The surface this minibinder covers on chloramphenicol phosphotransferase from Archangiaceae is pieced together from helices, strands and loops. It includes a cluster of hydrophobic side chains, along with polar groups and a few charges. The binder, 72 residues long, lay across it mainly by way of its first helix. All structures and effects on binding described here were computed by a model, not measured.

Target sequence: MQSGGASGNVIVLNGPSVAGKTSIQKKLQEAFEEPYMAMGIDSILVAMLPTRYFMGTPPDREQLLHAESSVDESGAPLFTLRFGPKGRRVVAGMHRAIAAFAEQGNNVIVDYILYERDWLPDLANALRSVNAYFVGVRIPLEILEERERQRATSPRGHARSHYTTVHAHGVYDLEVDTSRASPEECAAQISEYVRTHPQPTAFEQLRKRFQ

Starting binder: LSPEEEKEERERKHLMKYEAFRNAAALFRELRKKAIRKLHDGGVQARLIKELEDEYEMNLKQGKKDYLKAIQ

Structure prediction before any mutation:
Amino acid sequence: MQSGGASGNVIVLNGPSVAGKTSIQKKLQEAFEEPYMAMGIDSILVAMLPTRYFMGTPPDREQLLHAESSVDESGAPLFTLRFGPKGRRVVAGMHRAIAAFAEQGNNVIVDYILYERDWLPDLANALRSVNAYFVGVRIPLEILEERERQRATSPRGHARSHYTTVHAHGVYDLEVDTSRASPEECAAQISEYVRTHPQPTAFEQLRKRFQ
Amino acid sequence: LSPEEEKEERERKHLMKYEAFRNAAALFRELRKKAIRKLHDGGVQARLIKELEDEYEMNLKQGKKDYLKAIQ
Repeated sequence: MQSGGASGNVIVLNGPSVAGKTSIQKKLQEAFEEPYMAMGIDSILVAMLPTRYFMGTPPDREQLLHAESSVDESGAPLFTLRFGPKGRRVVAGMHRAIAAFAEQGNNVIVDYILYERDWLPDLANALRSVNAYFVGVRIPLEILEERERQRATSPRGHARSHYTTVHAHGVYDLEVDTSRASPEECAAQISEYVRTHPQPTAFEQLRKRFQ
Repeated sequence: LSPEEEKEERERKHLMKYEAFRNAAALFRELRKKAIRKLHDGGVQARLIKELEDEYEMNLKQGKKDYLKAIQ
């Protein structure tokens, strides 16, 4: 028996909308011999709450999750998700729930989008006592926007609205590129990294930076 | 500055709000369908997806009504 109540592994997949994180998450679950729980912002925000908080009247959805349309300096459309106070509390709760599962020895793969810079210090702090890998899911913007245009349900300008923010912190344990590798290949890179690097350092580095 | 320019700006703002609402509702509908498919199986999926589609159509009708009222 492994003594000491060792943490499970947390794998945070961070990248813009439509980057391929959900597919990578599924392939990682299939690749590991131990159970890995799938968690993500969509599961917490839009599956566990009444729809009025994201599709209802403005007071309700503005308190949790809604969208604003605008244009960038070149006139290209932007579709920006906005989080109200209730939405931000849900995100903070998600960070703590991830840690709580891992503290009990459970493994977790998180489909994550860093929509607001302020989420990262809270995430890094919440994960301070667990074994957590920070994985960047990269894709060139022009390829990402082509994927967005090809998906009937993807609002134009959504990826662009958070593209420069989602990776701005610049610190990961590993980065994968979904324009160069399939979901299976990305999952293989990540699972091999986890196997060969039992002590990830990215969140520790981020905690030091935020002090 | 002119009355016509101010009216056009107000209408542009309302149209942008309505389009953002409509696009967000479509996105969140699909995200919730994906979550339903991950968490449930068989006939439970079908029932929950039907309930979601009914709520989606209700919200779209209300949003369109609110937009049309705002630009009158």

In the starting design, the binder's F28 sat among the target's V46, F54, L65 and L81, while R32, a helical turn away, hydrogen-bonded to the target's backbone. The second helix reached target residues T51 and M55. Each mutant was compared with the parent, meaning the best design up to that point, and every swap was made in the binder.

The first mutant, E30D/L31K, changed neighbors on the first helix that rested against the target's T153 and D42, respectively. It scored above the start and became the parent. The shorter D30 made a hydrogen bond to T153, and K31 formed a salt bridge with D42. A lysine is a more natural partner for an aspartate than a leucine is, though either swap could have supplied the gain.

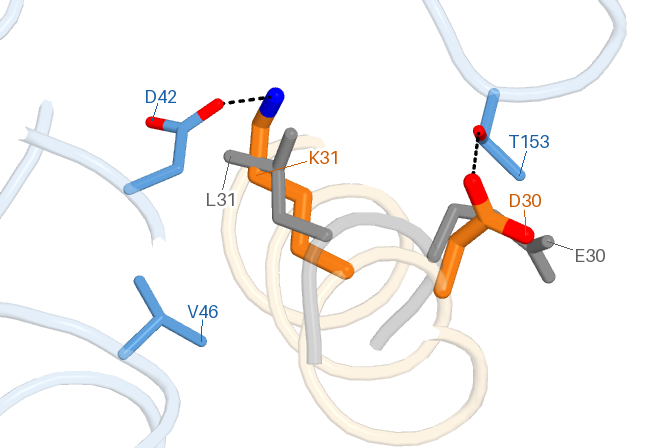
E30D and L31K, with old side chains in gray, new ones in orange and the target's D42, V46 and T153 in blue. Throughout, dashed lines are the polar contacts of just the one model drawn; the text follows the consensus of the predictions, so the two can differ.

N23K/R32K/E55Q involved both helices. N23 lay against the target's F79 and P155, R32 hydrogen-bonded to the backbone of its V46, A47 and L49, and E55 hydrogen-bonded to its T51. Computed binding went up sharply, and all three swaps were carried forward. The new residues kept nearly the same partners, with K32 leaning against T51 instead of A47, so the contacts do not explain the size of the gain. Lysine's compact charged tip may fit the backbone carbonyls better than arginine's broad one, but that swap was not tested alone.

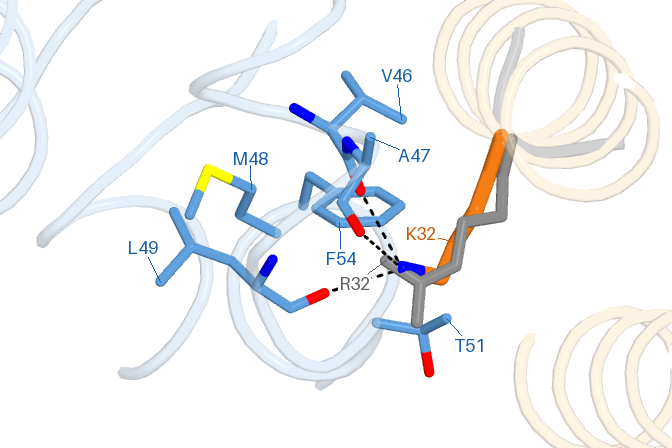
R32K beside the target's V46, A47, M48, L49, T51 and F54.

A25V enlarged a first-helix alanine that only grazed the target's M55. The mutant scored far below the parent, and the model could no longer place it on the target with confidence. There may be little room beyond a methyl group here, and valine, which branches close to the backbone, is also less comfortable in a helix.

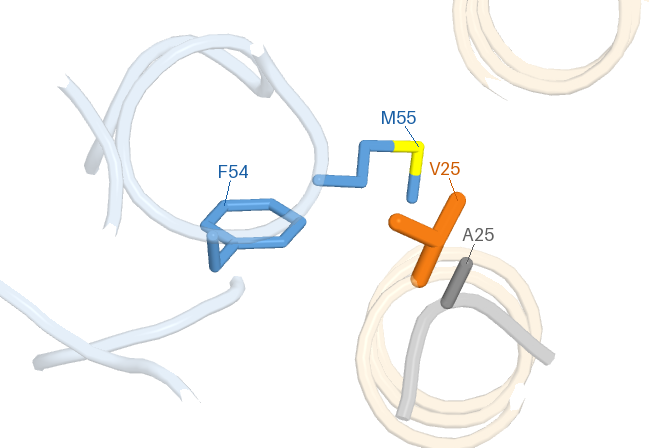
A25V laid onto the parent's pose, near the target's F54 and M55.

In M16A/K23E, the residues replaced were a methionine touching the target's S69 and the lysine lying along its F79 and P155. The pair was computed to be unfavorable. A16 hardly reached S69, whereas E23 kept both of the lysine's partners. The cost could have come from lost packing at position 16, the reversed charge at 23, or both.

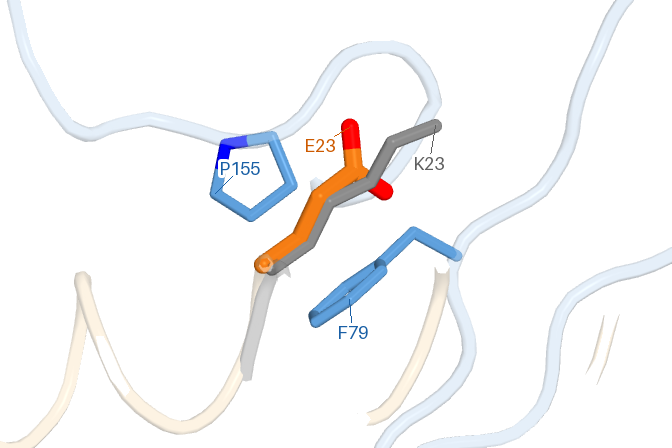
K23E with the target's F79 and P155.

A25L/L27V/K32M altered the alanine near the target's M55, a leucine resting on its P155, and the lysine bonded to its backbone. This mutant was much less likely to bind, by the model, and had no reliable placement. Methionine cannot donate lysine's hydrogen bonds, and leucine may have crowded position 25, but the effects of the three swaps cannot be separated.

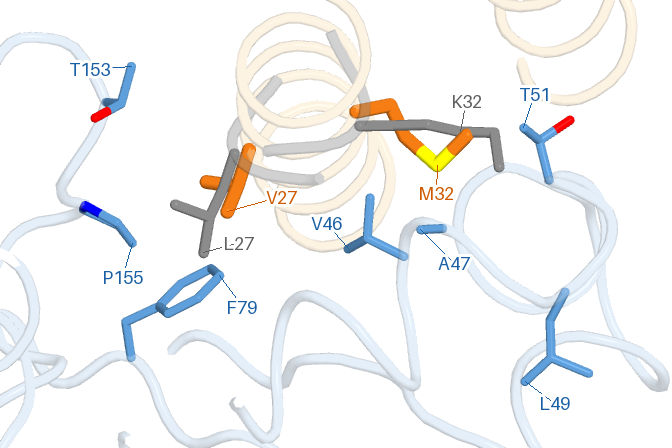
K32M and L27V with the target's V46, A47, L49, T51, F79, T153 and P155.

F21L/D30A replaced a ring that contacted the target's M55 and R61, together with the aspartate bonded to its T153. Computed binding fell steeply, leaving the binder's position uncertain. Leucine offers less flat surface than phenylalanine, and an alanine side chain cannot hydrogen-bond, so each swap plausibly removed something useful.

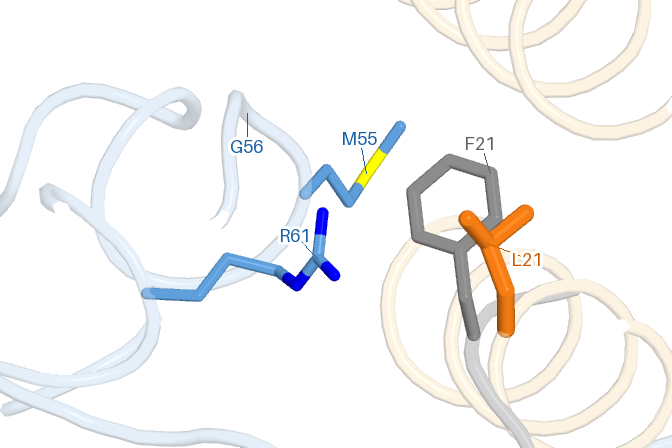
F21L near the target's M55, G56 and R61.

K23Y put an aromatic ring where lysine met the target's F79 and P155. It was computed to be strongly unfavorable, and no convincing complex emerged. Tyrosine often pairs well with phenylalanine and proline, but this spot may need a slimmer side chain that can bend around them. The loss of positive charge could also have mattered.

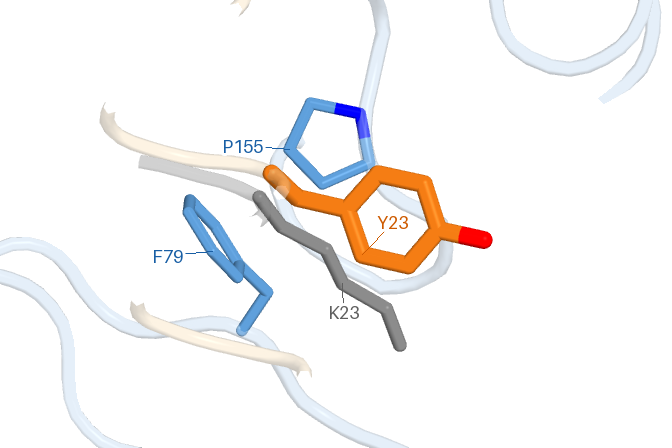
K23Y alongside the target's F79 and P155.

K31R exchanged one positive residue for another at the salt bridge with the target's D42. It scored below the parent. Arginine still touched D42 and still formed the bridge, so the contacts offer no clear explanation. Its bulkier end may simply have fitted less well.

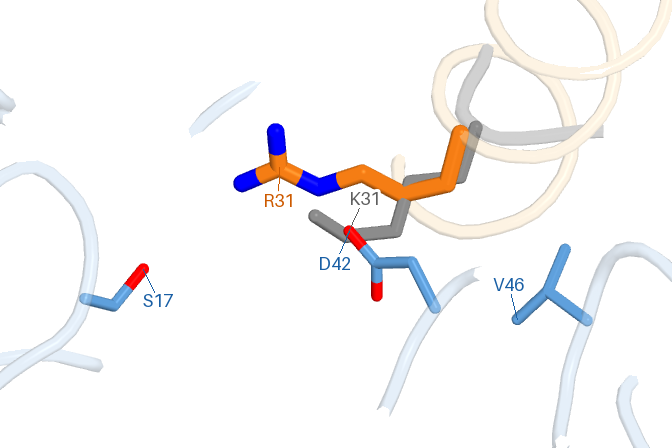
K31R with the target's S17, D42 and V46.

M16V/A26Q/L27I changed the methionine against the target's S69, an alanine just brushing its T153, and the leucine on its P155. The model rated this mutant far less likely to bind and could not settle on a position for it. Valine and isoleucine both branch next to the backbone, which may have strained the first helix or its packing, although the larger glutamine could equally have been responsible.

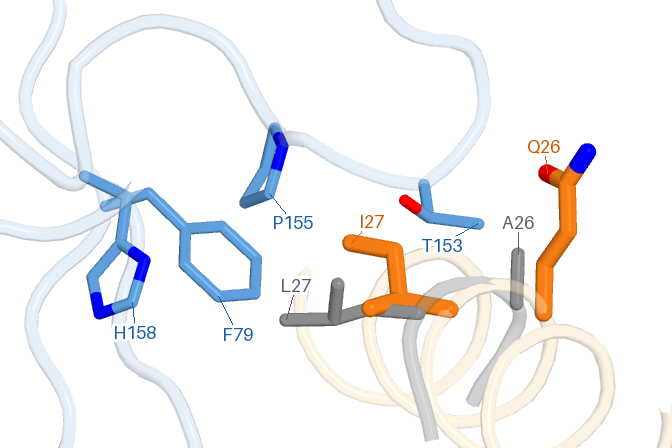
L27I and A26Q near the target's F79, T153, P155 and H158.

A25W/N59I changed a residue on each helix near the target's M55, which A25 skimmed and N59 contacted more fully. Computed binding dropped a long way, with no dependable structure for the complex. Tryptophan would be hard to accommodate if position 25 is as cramped as A25V suggested. Losing the polar side chain at 59 may have added to the cost.

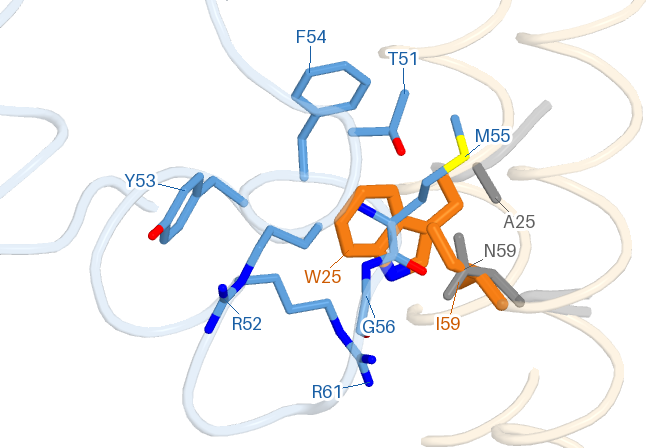
N59I and A25W laid onto the parent's pose, with target residues T51 through G56 and R61.

L52S put a small polar residue in place of a second-helix leucine that made only glancing contact with the target's T51. It scored far below the parent. Serine found no lasting partner on the target, and contacts shifted along the first helix: some appeared, but M16 lost the target's S69, A24 lost its F79, and K32 lost the hydrogen bond to its A47. The leucine probably helps hold the binder's helices in position, which would explain such distant effects.

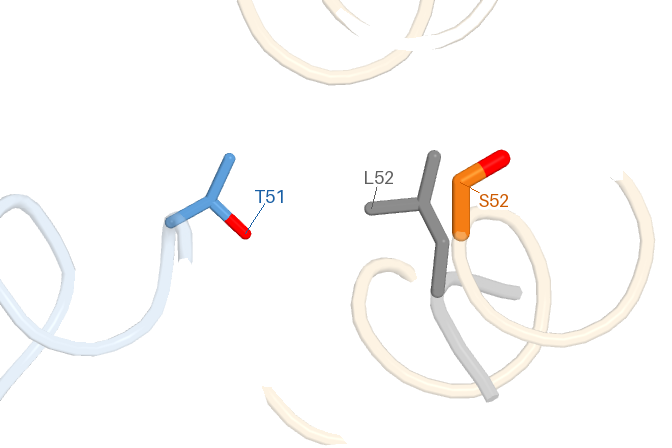
L52S beside the target's T51.

F28L/K34Q/A35V changed the ring in the target's hydrophobic cluster, a lysine close to the like charge of its R151, and an alanine against its A47. Together, the swaps were computed to be unfavorable. L28 kept the target's V46, F54 and L65 but no longer reached L81, Q34 had no consistent partner, and V35 touched the target's S43 as well as A47. The binder's K32 also lost its hydrogen bonds to A47 and L49. These losses may have outweighed any relief from charge repulsion.

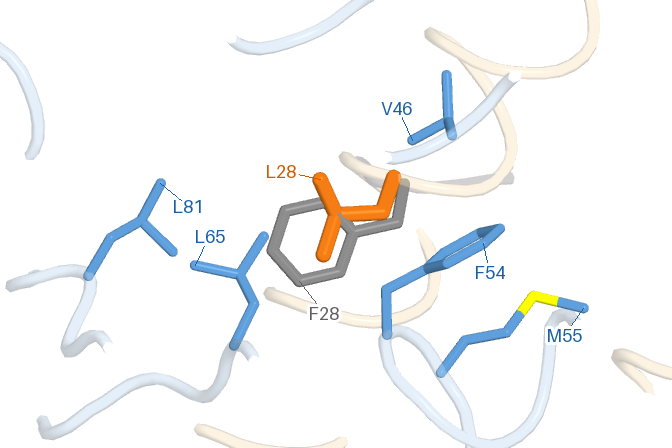
F28L among the target's V46, F54, M55, L65 and L81.

D30F replaced the aspartate that touched and hydrogen-bonded to the target's T153. Computed binding went down. The ring still lay against T153 but could not make the hydrogen bond, which suggests that this loop residue is better served by a polar partner than by extra bulk.

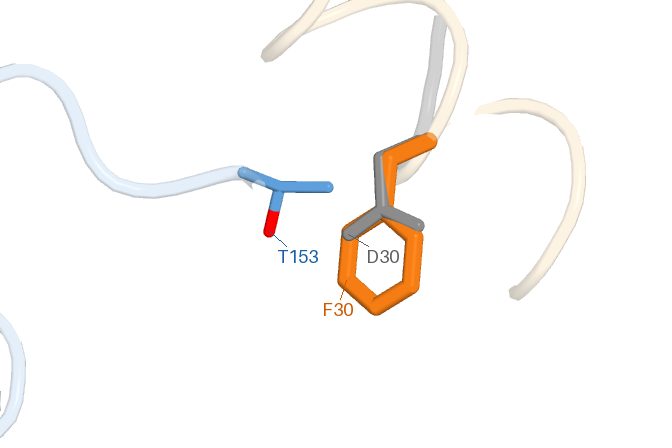
D30F next to the target's T153.

N59H changed the second-helix asparagine that rested on the target's M55. This mutant was more likely to bind, by the model, and became the parent. Histidine kept M55, added contacts with the target's T51, R52 and G56, and hydrogen-bonded to T51. Its ring probably helped by covering more surface while remaining polar.

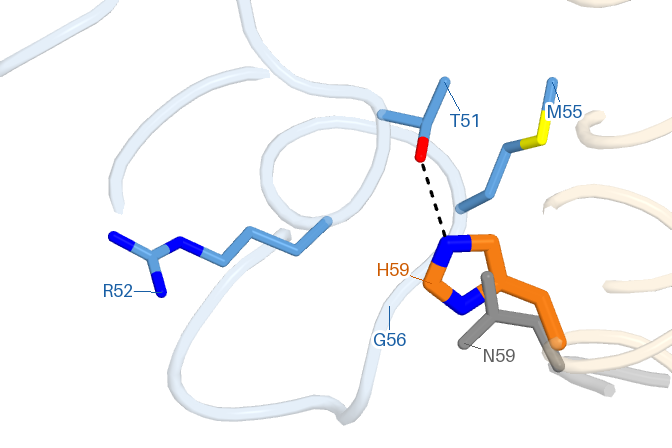
N59H with the target's T51, R52, M55 and G56.

A26G/F28Y/K32I altered the alanine near the target's T153, the phenylalanine in its hydrophobic cluster and the lysine bonded to its backbone. The mutant scored far below the parent, and its placement was too uncertain to read contacts from. Each swap had a possible cost: glycine loosens helices, tyrosine brings a hydroxyl into greasy surroundings, and isoleucine has no side-chain donor for backbone carbonyls.

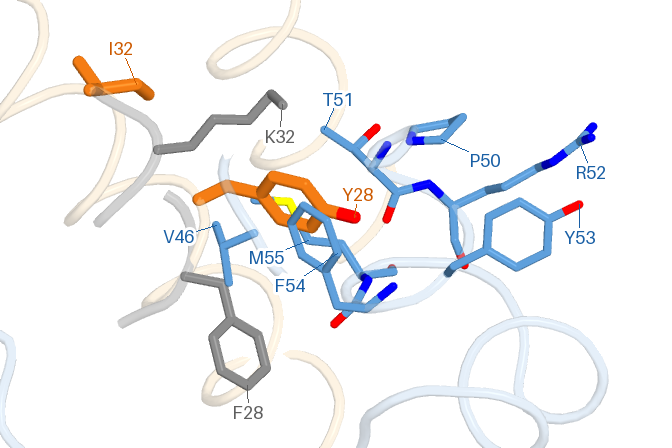
K32I and F28Y laid onto the parent's pose, with the target's V46 and P50 through M55.

The best design overall carried N23K/E30D/L31K/R32K/E55Q/N59H. It scored far above the start, and its interface was predicted with confidence.

Final binder: LSPEEEKEERERKHLMKYEAFRKAAALFRDKKKKAIRKLHDGGVQARLIKELEDQYEMHLKQGKKDYLKAIQ

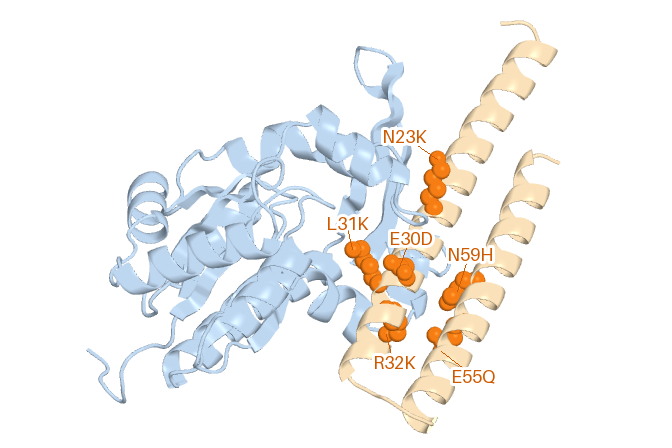
The whole final complex, with the target in pale blue, the binder in pale orange and side chains that differ from the start as orange spheres.

Against this target, the predictions favor a first helix that combines hydrophobic packing with closely fitted polar groups. Phenylalanine at binder position 28 spans the target's V46, F54, L65 and L81. Near it, the preferred set is aspartate at 30 to hydrogen-bond with the target's T153, lysine rather than arginine at 31 for its D42, and lysine at 32 for the backbone of its V46, A47 and L49. A flexible lysine at 23 suits the target's F79 and P155. On the second helix, histidine at 59 and glutamine at 55 supply hydrogen bonds to the target's T51. The choices at 28, 32 and 55 rest on combined swaps, as does the case for keeping the binder's M16, F21 and L27.

The predictions argue against enlarging the alanine at 25, putting aromatic rings at 23 or 30, and probably against hydrophobic replacements at 32. They also favor keeping leucine at 52, which, like alanine at 25, appears to matter far more than its slight contact with the target would suggest.